Scientist: The target is a YCII-related domain-containing protein from Bacteroidota. Where does the nanobody sit on it?

Target sequence: MKAVVFYEHADAPMEKFMEVFPKHEIFEADFIKSGKVLGSGAFSNPGEGVMAIFVNKEAAEEFVKGDPFVLAGLVAKVTVREWDDELM

Starting nanobody: EVQLVESGGGVVQPGGSLRLSCAASGFTISPMPMYWYRQAAGIERELIASIFDDGSTRYVDSVKGRFTISRDNSENTMYLQMNSLRAEDTGLYYCAAVNKRRNLFSSSSVYWGQGTLVTVSS

Computed backbone of the complex, before any changes:
């Protein structure tokens, strides 16, 4: 069963996001290469957050636990939900 | 067609100077905060200088007083003046521009250059 992760921004200076951004890109790339991430993207409007789709809940939880944005306190809220995808 | 292209890297002696350029094409830099990063061998990419849309600047301690970030919106180009160069400054230098109208968690909110190599050696 796939899992979906939602992030909501913390109220933090842009500078702090930009300090962490390269670390996050490397971390996400490793998950993409391993095949653990099926989709990832930001919602279109500022402040709407991001979501990502993982092969299972274990992969989603591993990602959240290690995500440099989460570790740096840049994510105010994380929601993890299992998703019974019916198009695949 | 959206590009940032760094130039001006090279080999210099300790105490020397270089001026890096970051030329944008396919978009206008004017409203965007812009940044310089460097990446030394075996070290992760490090933010070293920032220039914000109001013209204010910020530097990490290791380059403060030696490096100056600036930009020329009419030339659509950002610069990094690097003075008093040290061996520790050796690395790839990348520029970045941020579209503040997009989500900062998204890789699509940041335009990256490909890097220009700076080598400081005697």

Colleague: It covers a helix bearing target Met14, Glu15, Phe17, Met18 and Phe21, while CDR3 reaches a pocket lined by target Tyr7, His9, Phe17 and Val50. Numbering is sequential along each chain and follows no antibody scheme. Every structure and binding effect here is computed, not measured.

Scientist: Is P33L/R101K/N103F worth synthesizing if my goal is tighter binding?

Colleague: Probably not; predicted binding looks about the same, so the start remains the running best. Binder Asn103 hydrogen-bonds to target His9 and the Gly49 backbone, whereas phenylalanine lies against target Met14, Phe17 and Met18, perhaps an even trade of polar for nonpolar contact. Binder Leu33 meets target Met14 as proline does, and position 101 hardly participates.

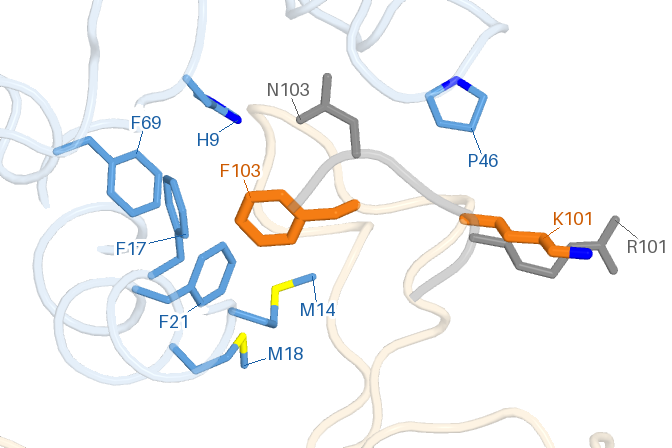
N103F and R101K near target His9, Met14, Phe17 and Pro46, with old side chains gray, new ones orange and target residues blue. Throughout, dashed lines are the polar contacts of just the one model drawn; the text counts only contacts that most of the models share.

Scientist: Does R101Q/F105Y/V110S lose affinity for the target?

Colleague: Yes, predicted affinity is lost, and no reliable pose emerges. Binder Phe105 fills the pocket and Val110 covers target Met18 and Phe21. Hydroxyl groups may be costly to bury in these largely nonpolar places, though neither substitution is tested alone.

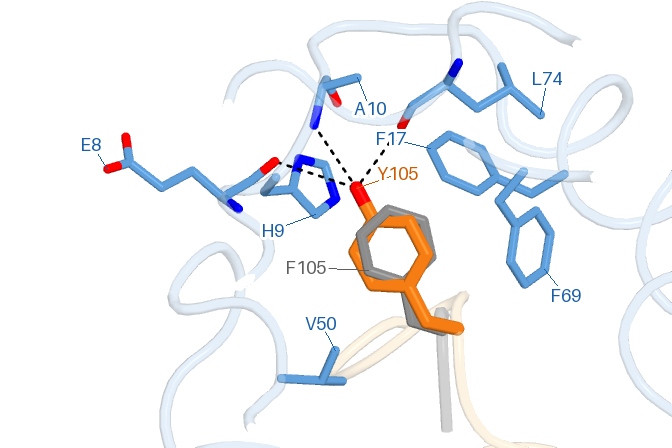
F105Y with target His9, Phe17, Val50 and Phe69.

Scientist: Should N103D/F105L/S106R be avoided?

Colleague: No, it boosts predicted binding and becomes the running best. Binder Leu105 keeps the pocket filled, exchanging target Val75 for Phe69. Binder Asp103 rests on target Val50 without the asparagine's hydrogen bonds. Binder Arg106 reaches much farther than serine, forming a salt bridge with target Glu28 and a hydrogen bond to Ser40. Any of these could contribute.

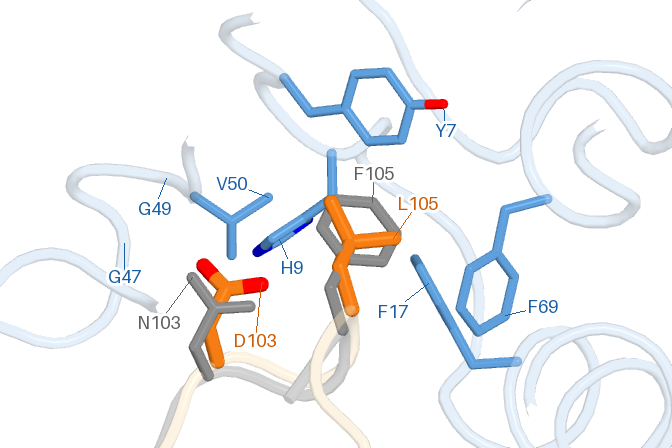
F105L and N103D with target Tyr7, His9, Gly49, Val50 and Phe69.

Scientist: Is V98L/L104I/R106S worth making?

Colleague: Yes, likely worth it: computed binding improves, and this is the new running best. Binder Leu98 still covers target Met14 and Met18, now with a larger side chain. Binder position 104 keeps target Phe17 and trades Met14 for His9, while binder Leu105 adds target Val75. Restoring binder Ser106 removes the salt bridge to target Glu28, so that pairing appears dispensable.

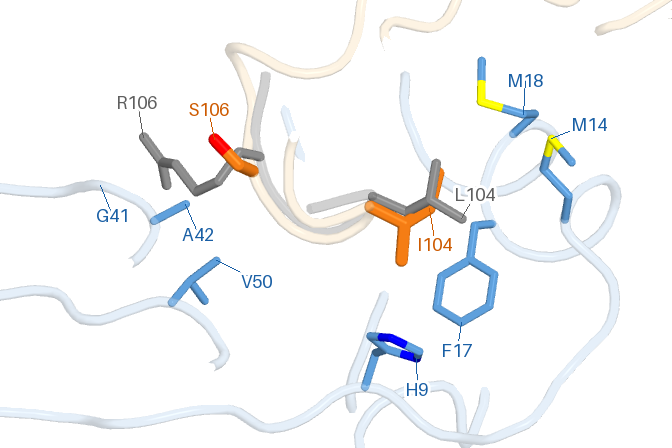
L104I and R106S with target His9, Phe17, Ala42 and Val50.

Scientist: Does Y35K/S50R/F52K lose affinity?

Colleague: Yes, the predicted loss is large, with no dependable pose. In the running best, binder Tyr35 lies on target Met18 and binder Ser50 hydrogen-bonds to target Glu15, which binder Phe52 grazes. Clustering long, positive side chains here may cost more than attraction to the glutamate repays.

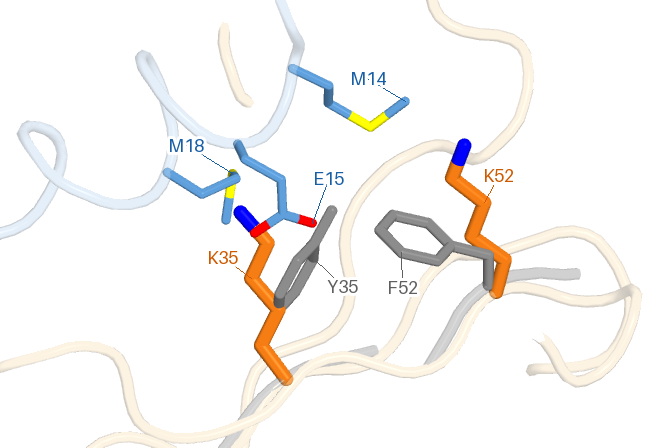
Y35K and F52K laid onto the earlier pose, beside target Met14, Glu15 and Met18.

Scientist: Should I avoid S50N/L105Y/V110W?

Colleague: Yes, predicted binding drops sharply, and the nanobody cannot be placed with confidence. Tyrosine again brings a hydroxyl to the pocket, and tryptophan may crowd target Met18 and Phe21 where valine fits. Binder Ser50's bond to target Glu15 is also at risk.

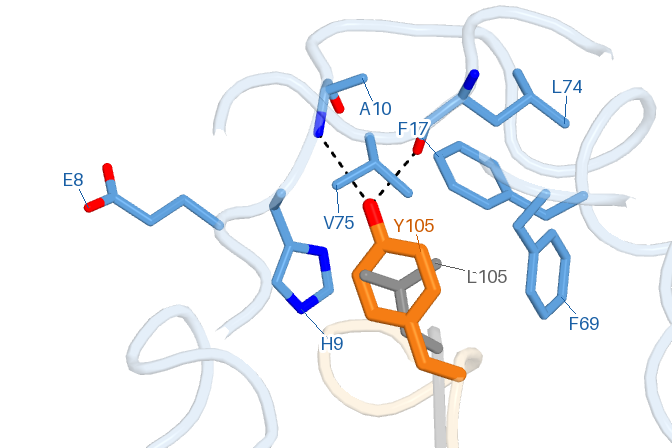
L105Y with target His9, Phe17, Phe69 and Val75.

Scientist: Would L98H/S107N/S109L be worth synthesizing?

Colleague: No, it is predicted to bind far worse. Binder Asn107 gains hydrogen bonds to target His24 and Glu28, but the more polar His98 of the binder keeps target Met18 without Met14, and binder Ser50 loses target Glu15. Binder Leu109 finds no lasting partner. The new bonds apparently cannot compensate.

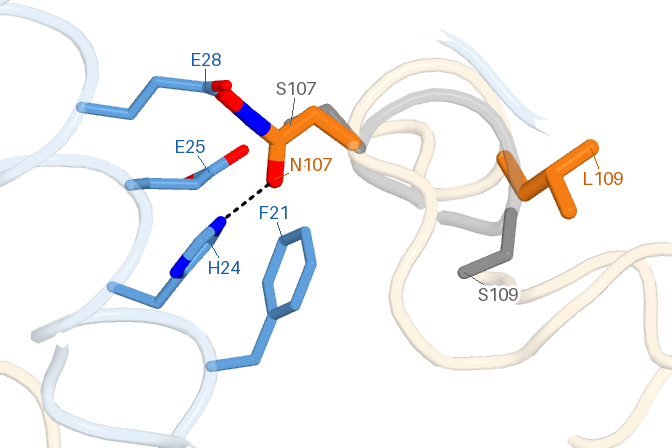
S107N and S109L with target Phe21, His24, Glu25 and Glu28.

Scientist: Does Y35A/D103T/S107V cost affinity?

Colleague: Yes, much predicted affinity is lost, and the nanobody shifts. Binder Ala35 scarcely reaches target Met18, and binder Thr103 lacks the hydrogen bond that aspartate makes to the target Gly49 backbone in the running best. Binder Val107 picks up target Phe21, but the lost contacts may be what holds the orientation.

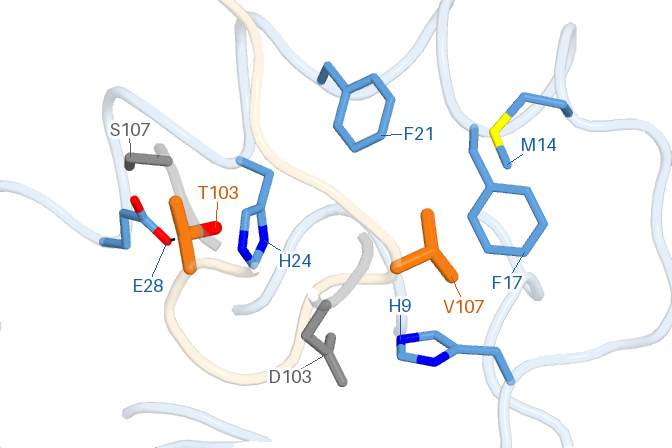
D103T and S107V, with the old binder laid onto the new pose, near target His9, Phe21 and Glu28.

Scientist: Should S50F/R58N/D103A be avoided?

Colleague: Yes, modelled binding falls steeply and the pose is uncertain. Phenylalanine and alanine side chains cannot supply the hydrogen bonds to target Glu15 and Gly49, so the binder plausibly loses anchors in both CDR2 and CDR3. Binder Arg58 has little contact to lose.

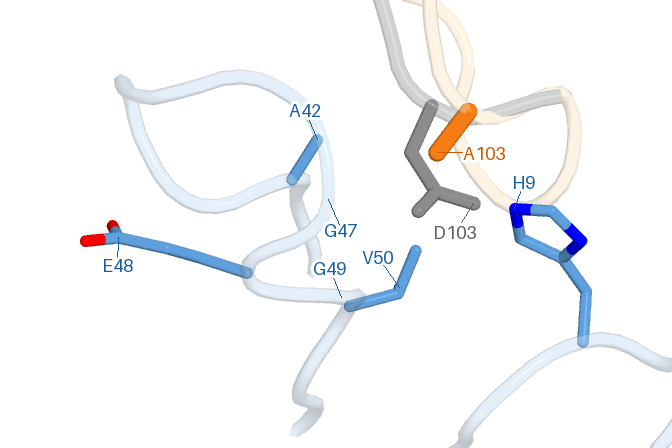
D103A with target His9, Ala42, Gly49 and Val50.

Scientist: Is S56G/R101N/R102I worth making for tighter binding?

Colleague: Yes, it is expected to bind better and becomes the running best. The contacts at these positions do not explain why: binder position 56 stays off the target, Asn101 grazes target Pro46 as arginine does, and binder Ile102 only brushes target Ala42.

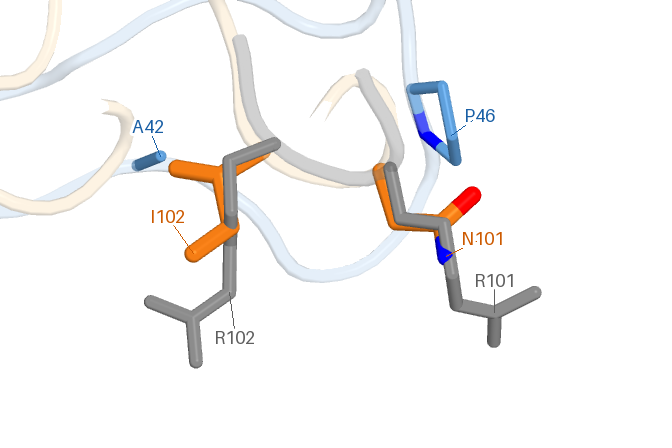
R101N and R102I with target Ala42 and Pro46.

Scientist: Does I104Y/S109T/V110T lose affinity?

Colleague: Yes, predicted affinity falls greatly, without a trustworthy pose. Binder Ile104 now nestles among target His9, Met14 and Phe17, where tyrosine may fit poorly. Binder Thr110 keeps valine's shape but would put a hydroxyl against target Met18 and Phe21. Binder Ser109 is peripheral.

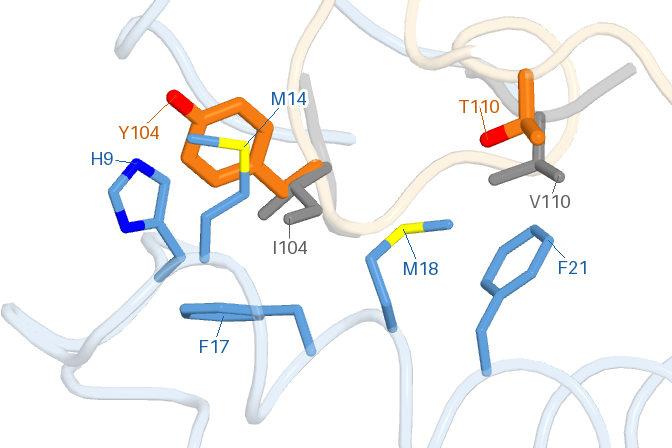
I104Y and V110T with target His9, Met14, Phe17, Met18 and Phe21.

Scientist: Is F52W/L98P/D103A one to avoid?

Colleague: Yes, computed binding drops a long way. Binder Trp52 keeps target Glu15 but gives up Met14, and binder Pro98 loses target Met18; proline may also strain the base of CDR3. Binder Ala103 cannot hydrogen-bond to target Gly49, and framework Trp112 loses its bond to target Glu25.

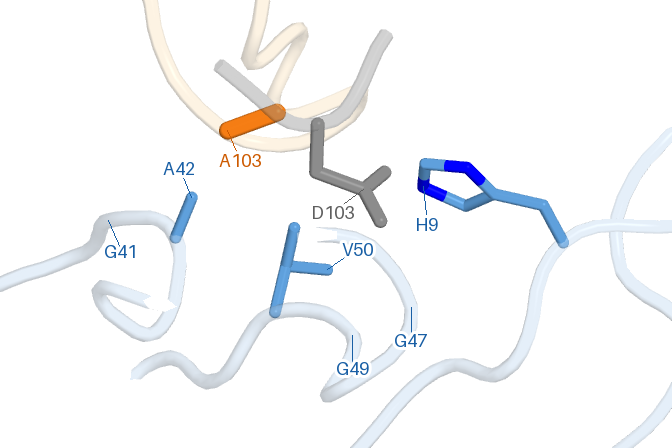
D103A with target Ala42, Gly49 and Val50.

Scientist: Is P33V/I104W/S107Q worth synthesizing?

Colleague: No, it is expected to bind much worse. Binder Trp104 extends to target Tyr7, Val50 and Phe69, possibly competing with binder Leu105, which loses target Val75. Binder Val33 leaves target Met14, and binder Gln107 lacks the hydrogen bond that serine now makes to target Glu28.

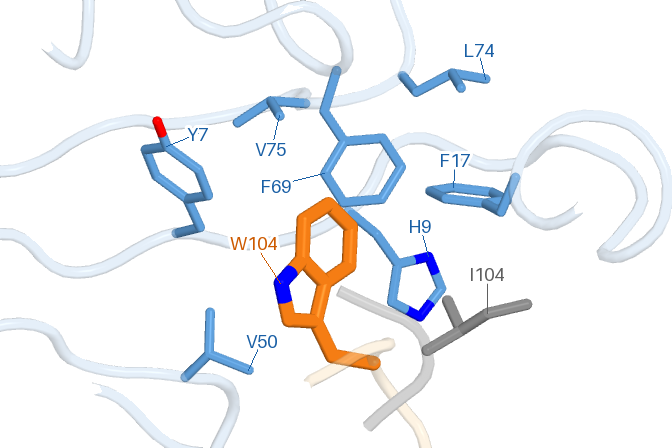
I104W with target Tyr7, His9, Phe17, Val50 and Phe69.

Scientist: Does D103N/I104L/S107V give up affinity?

Colleague: Yes, the predicted loss is large despite the modest changes in size. Binder Asn103 stays on target Val50 but loses the Gly49 hydrogen bond, and binder Val107 has no hydroxyl for target Glu28. Binder Leu104 exchanges target Met14 for Phe69. This loop seems to depend on precise geometry.

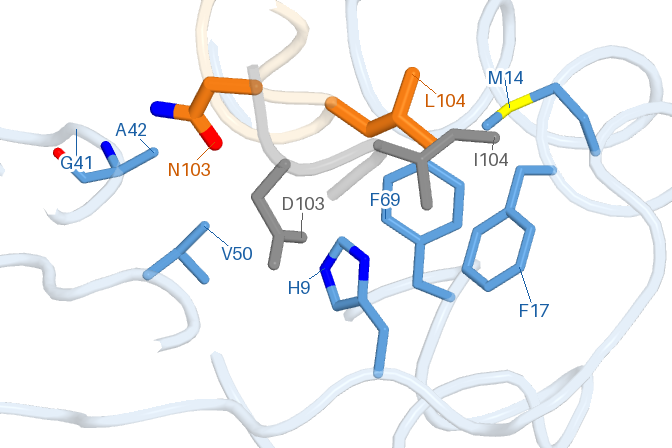
I104L and D103N with target His9, Met14, Phe17, Val50 and Phe69.

Scientist: Should R58I/D103G/S106Y be avoided?

Colleague: Yes, predicted binding is far weaker. Binder Ile58 preserves contact with target Glu15, and binder Tyr106 adds target Ser40 and Gly41. Binder Gly103, however, gives up target Gly49 and Val50, and its flexibility may loosen the loop.

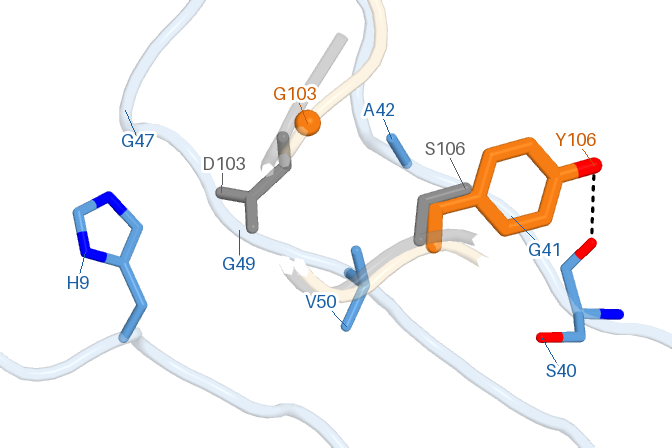
S106Y and D103G with target Ser40, Gly41, Gly49 and Val50.

Scientist: Would R58N/L105K/S106F be worth making?

Colleague: No, modelled binding is much poorer. Binder Lys105 hydrogen-bonds to target His9 but abandons Tyr7, Phe17, Phe69 and Val75, and its charge probably suits that pocket badly. Binder Asn58 scarcely meets target Glu15. Binder Phe106 spreads over a broad patch including target Tyr7, Met51 and Phe63, yet that does not rescue the variant.

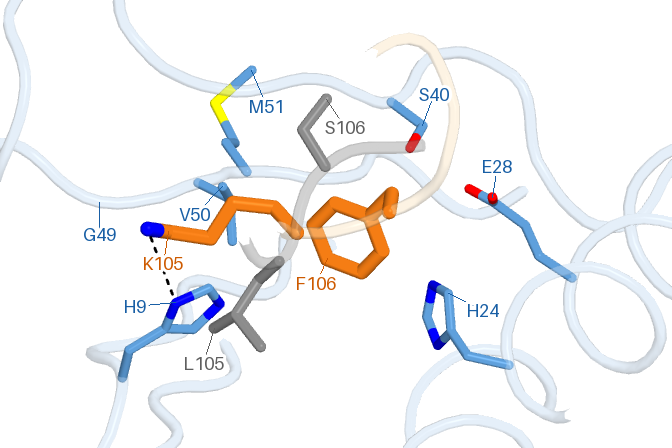
L105K and S106F with target His9, His24, Glu28, Val50 and Met51.

Scientist: Does D103F/L105F/S109G lose affinity?

Colleague: Yes, computed affinity drops heavily and the pose moves. Binder Phe103 leaves target Gly49 and Val50 for His9 and Met14, while binder Gly109 makes no stable contact. Of leucine's pocket partners, binder Phe105 retains only target Val50. Phenylalanine fills this pocket in the starting design, so its fit probably depends on the surrounding loop.

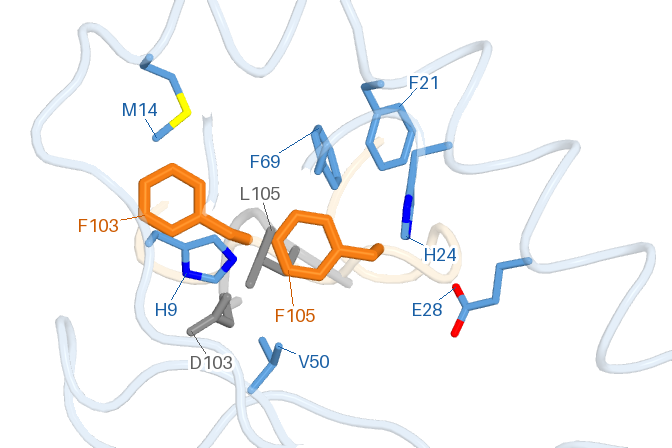
L105F and D103F, with the old binder laid onto the new pose, near target His9, Met14, His24 and Val50.

Scientist: Should I avoid F52W/L98D/S107K?

Colleague: Yes, expected binding falls sharply. Binder Asp98 loses target Met18 and sets a charge against Met14, probably an unfavorable pairing. Binder Trp52 only skims target Glu15. Binder Lys107 might seem a match for target Glu28, but it lies on target Phe21, and serine's hydrogen bond is gone.

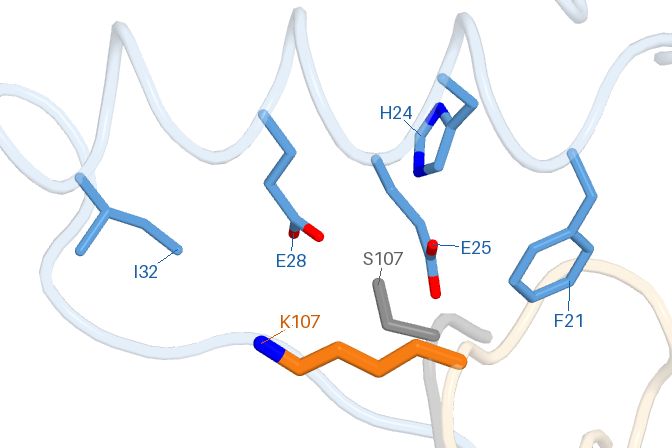
S107K with target Phe21, His24, Glu25 and Glu28.

Scientist: Is L98F/I104R/L105I worth synthesizing?

Colleague: No, it is predicted to bind far worse. Binder Arg104 leaves the patch of target His9, Met14 and Phe17, perhaps to keep its charge solvated. Binder Ile105, branched nearer the backbone than leucine, gains target Phe21 but loses Tyr7, His9, Val50 and Val75. Binder Phe98 loses target Met18.

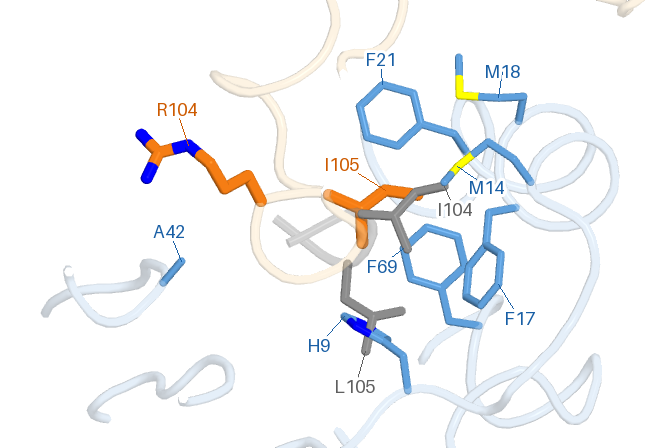
L105I and I104R with target His9, Phe17, Phe21, Ala42 and Phe69.

Scientist: Which design is best overall?

Colleague: The one carrying S56G/V98L/R101N/R102I/N103D/L104I/F105L. It is predicted to bind far better than the start, with a confidently modelled interface.

Final sequence: EVQLVESGGGVVQPGGSLRLSCAASGFTISPMPMYWYRQAAGIERELIASIFDDGGTRYVDSVKGRFTISRDNSENTMYLQMNSLRAEDTGLYYCAALNKNIDILSSSSVYWGQGTLVTVSS

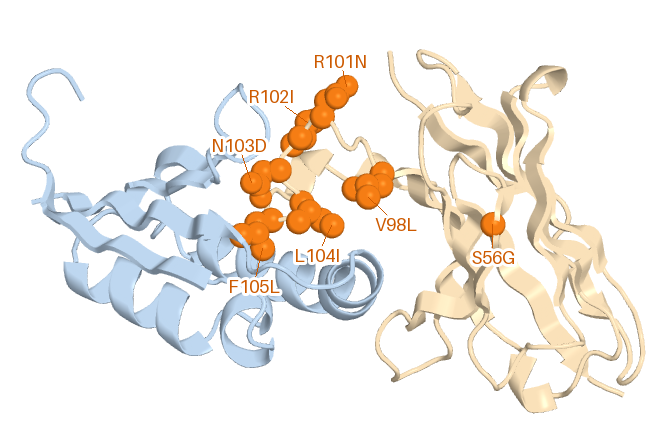
The final complex, with the target pale blue, the binder pale orange and side chains that differ from the start as orange spheres.

Scientist: What does this target want from a binder?

Colleague: The predictions favor medium-sized aliphatic side chains in CDR3: Leu105 in the pocket, Ile104 beside it, and Leu98 and Val110 over the target's Met14, Met18 and Phe21. Binder Pro33, Tyr35, Leu47 and Phe52 complete the cover of that helix.

Around this core, they favor short hydrogen-bonding side chains: binder Asp103 for the target Gly49 backbone, binder Ser50 for target Glu15, and binder Ser107 for target Glu28. Framework Tyr37, Glu44 and Trp112, never varied, add polar links to the target's Met18 backbone, Lys23 and Glu25, respectively.

Because the substitutions come in groups, each preference is an inference. With that limit, the predictions argue against charges at binder positions 98, 104 and 105, tyrosine or tryptophan at 104, tyrosine at 105, polar or bulky residues at 110, and trading the short hydrogen-bonding residues for more contact at the rim.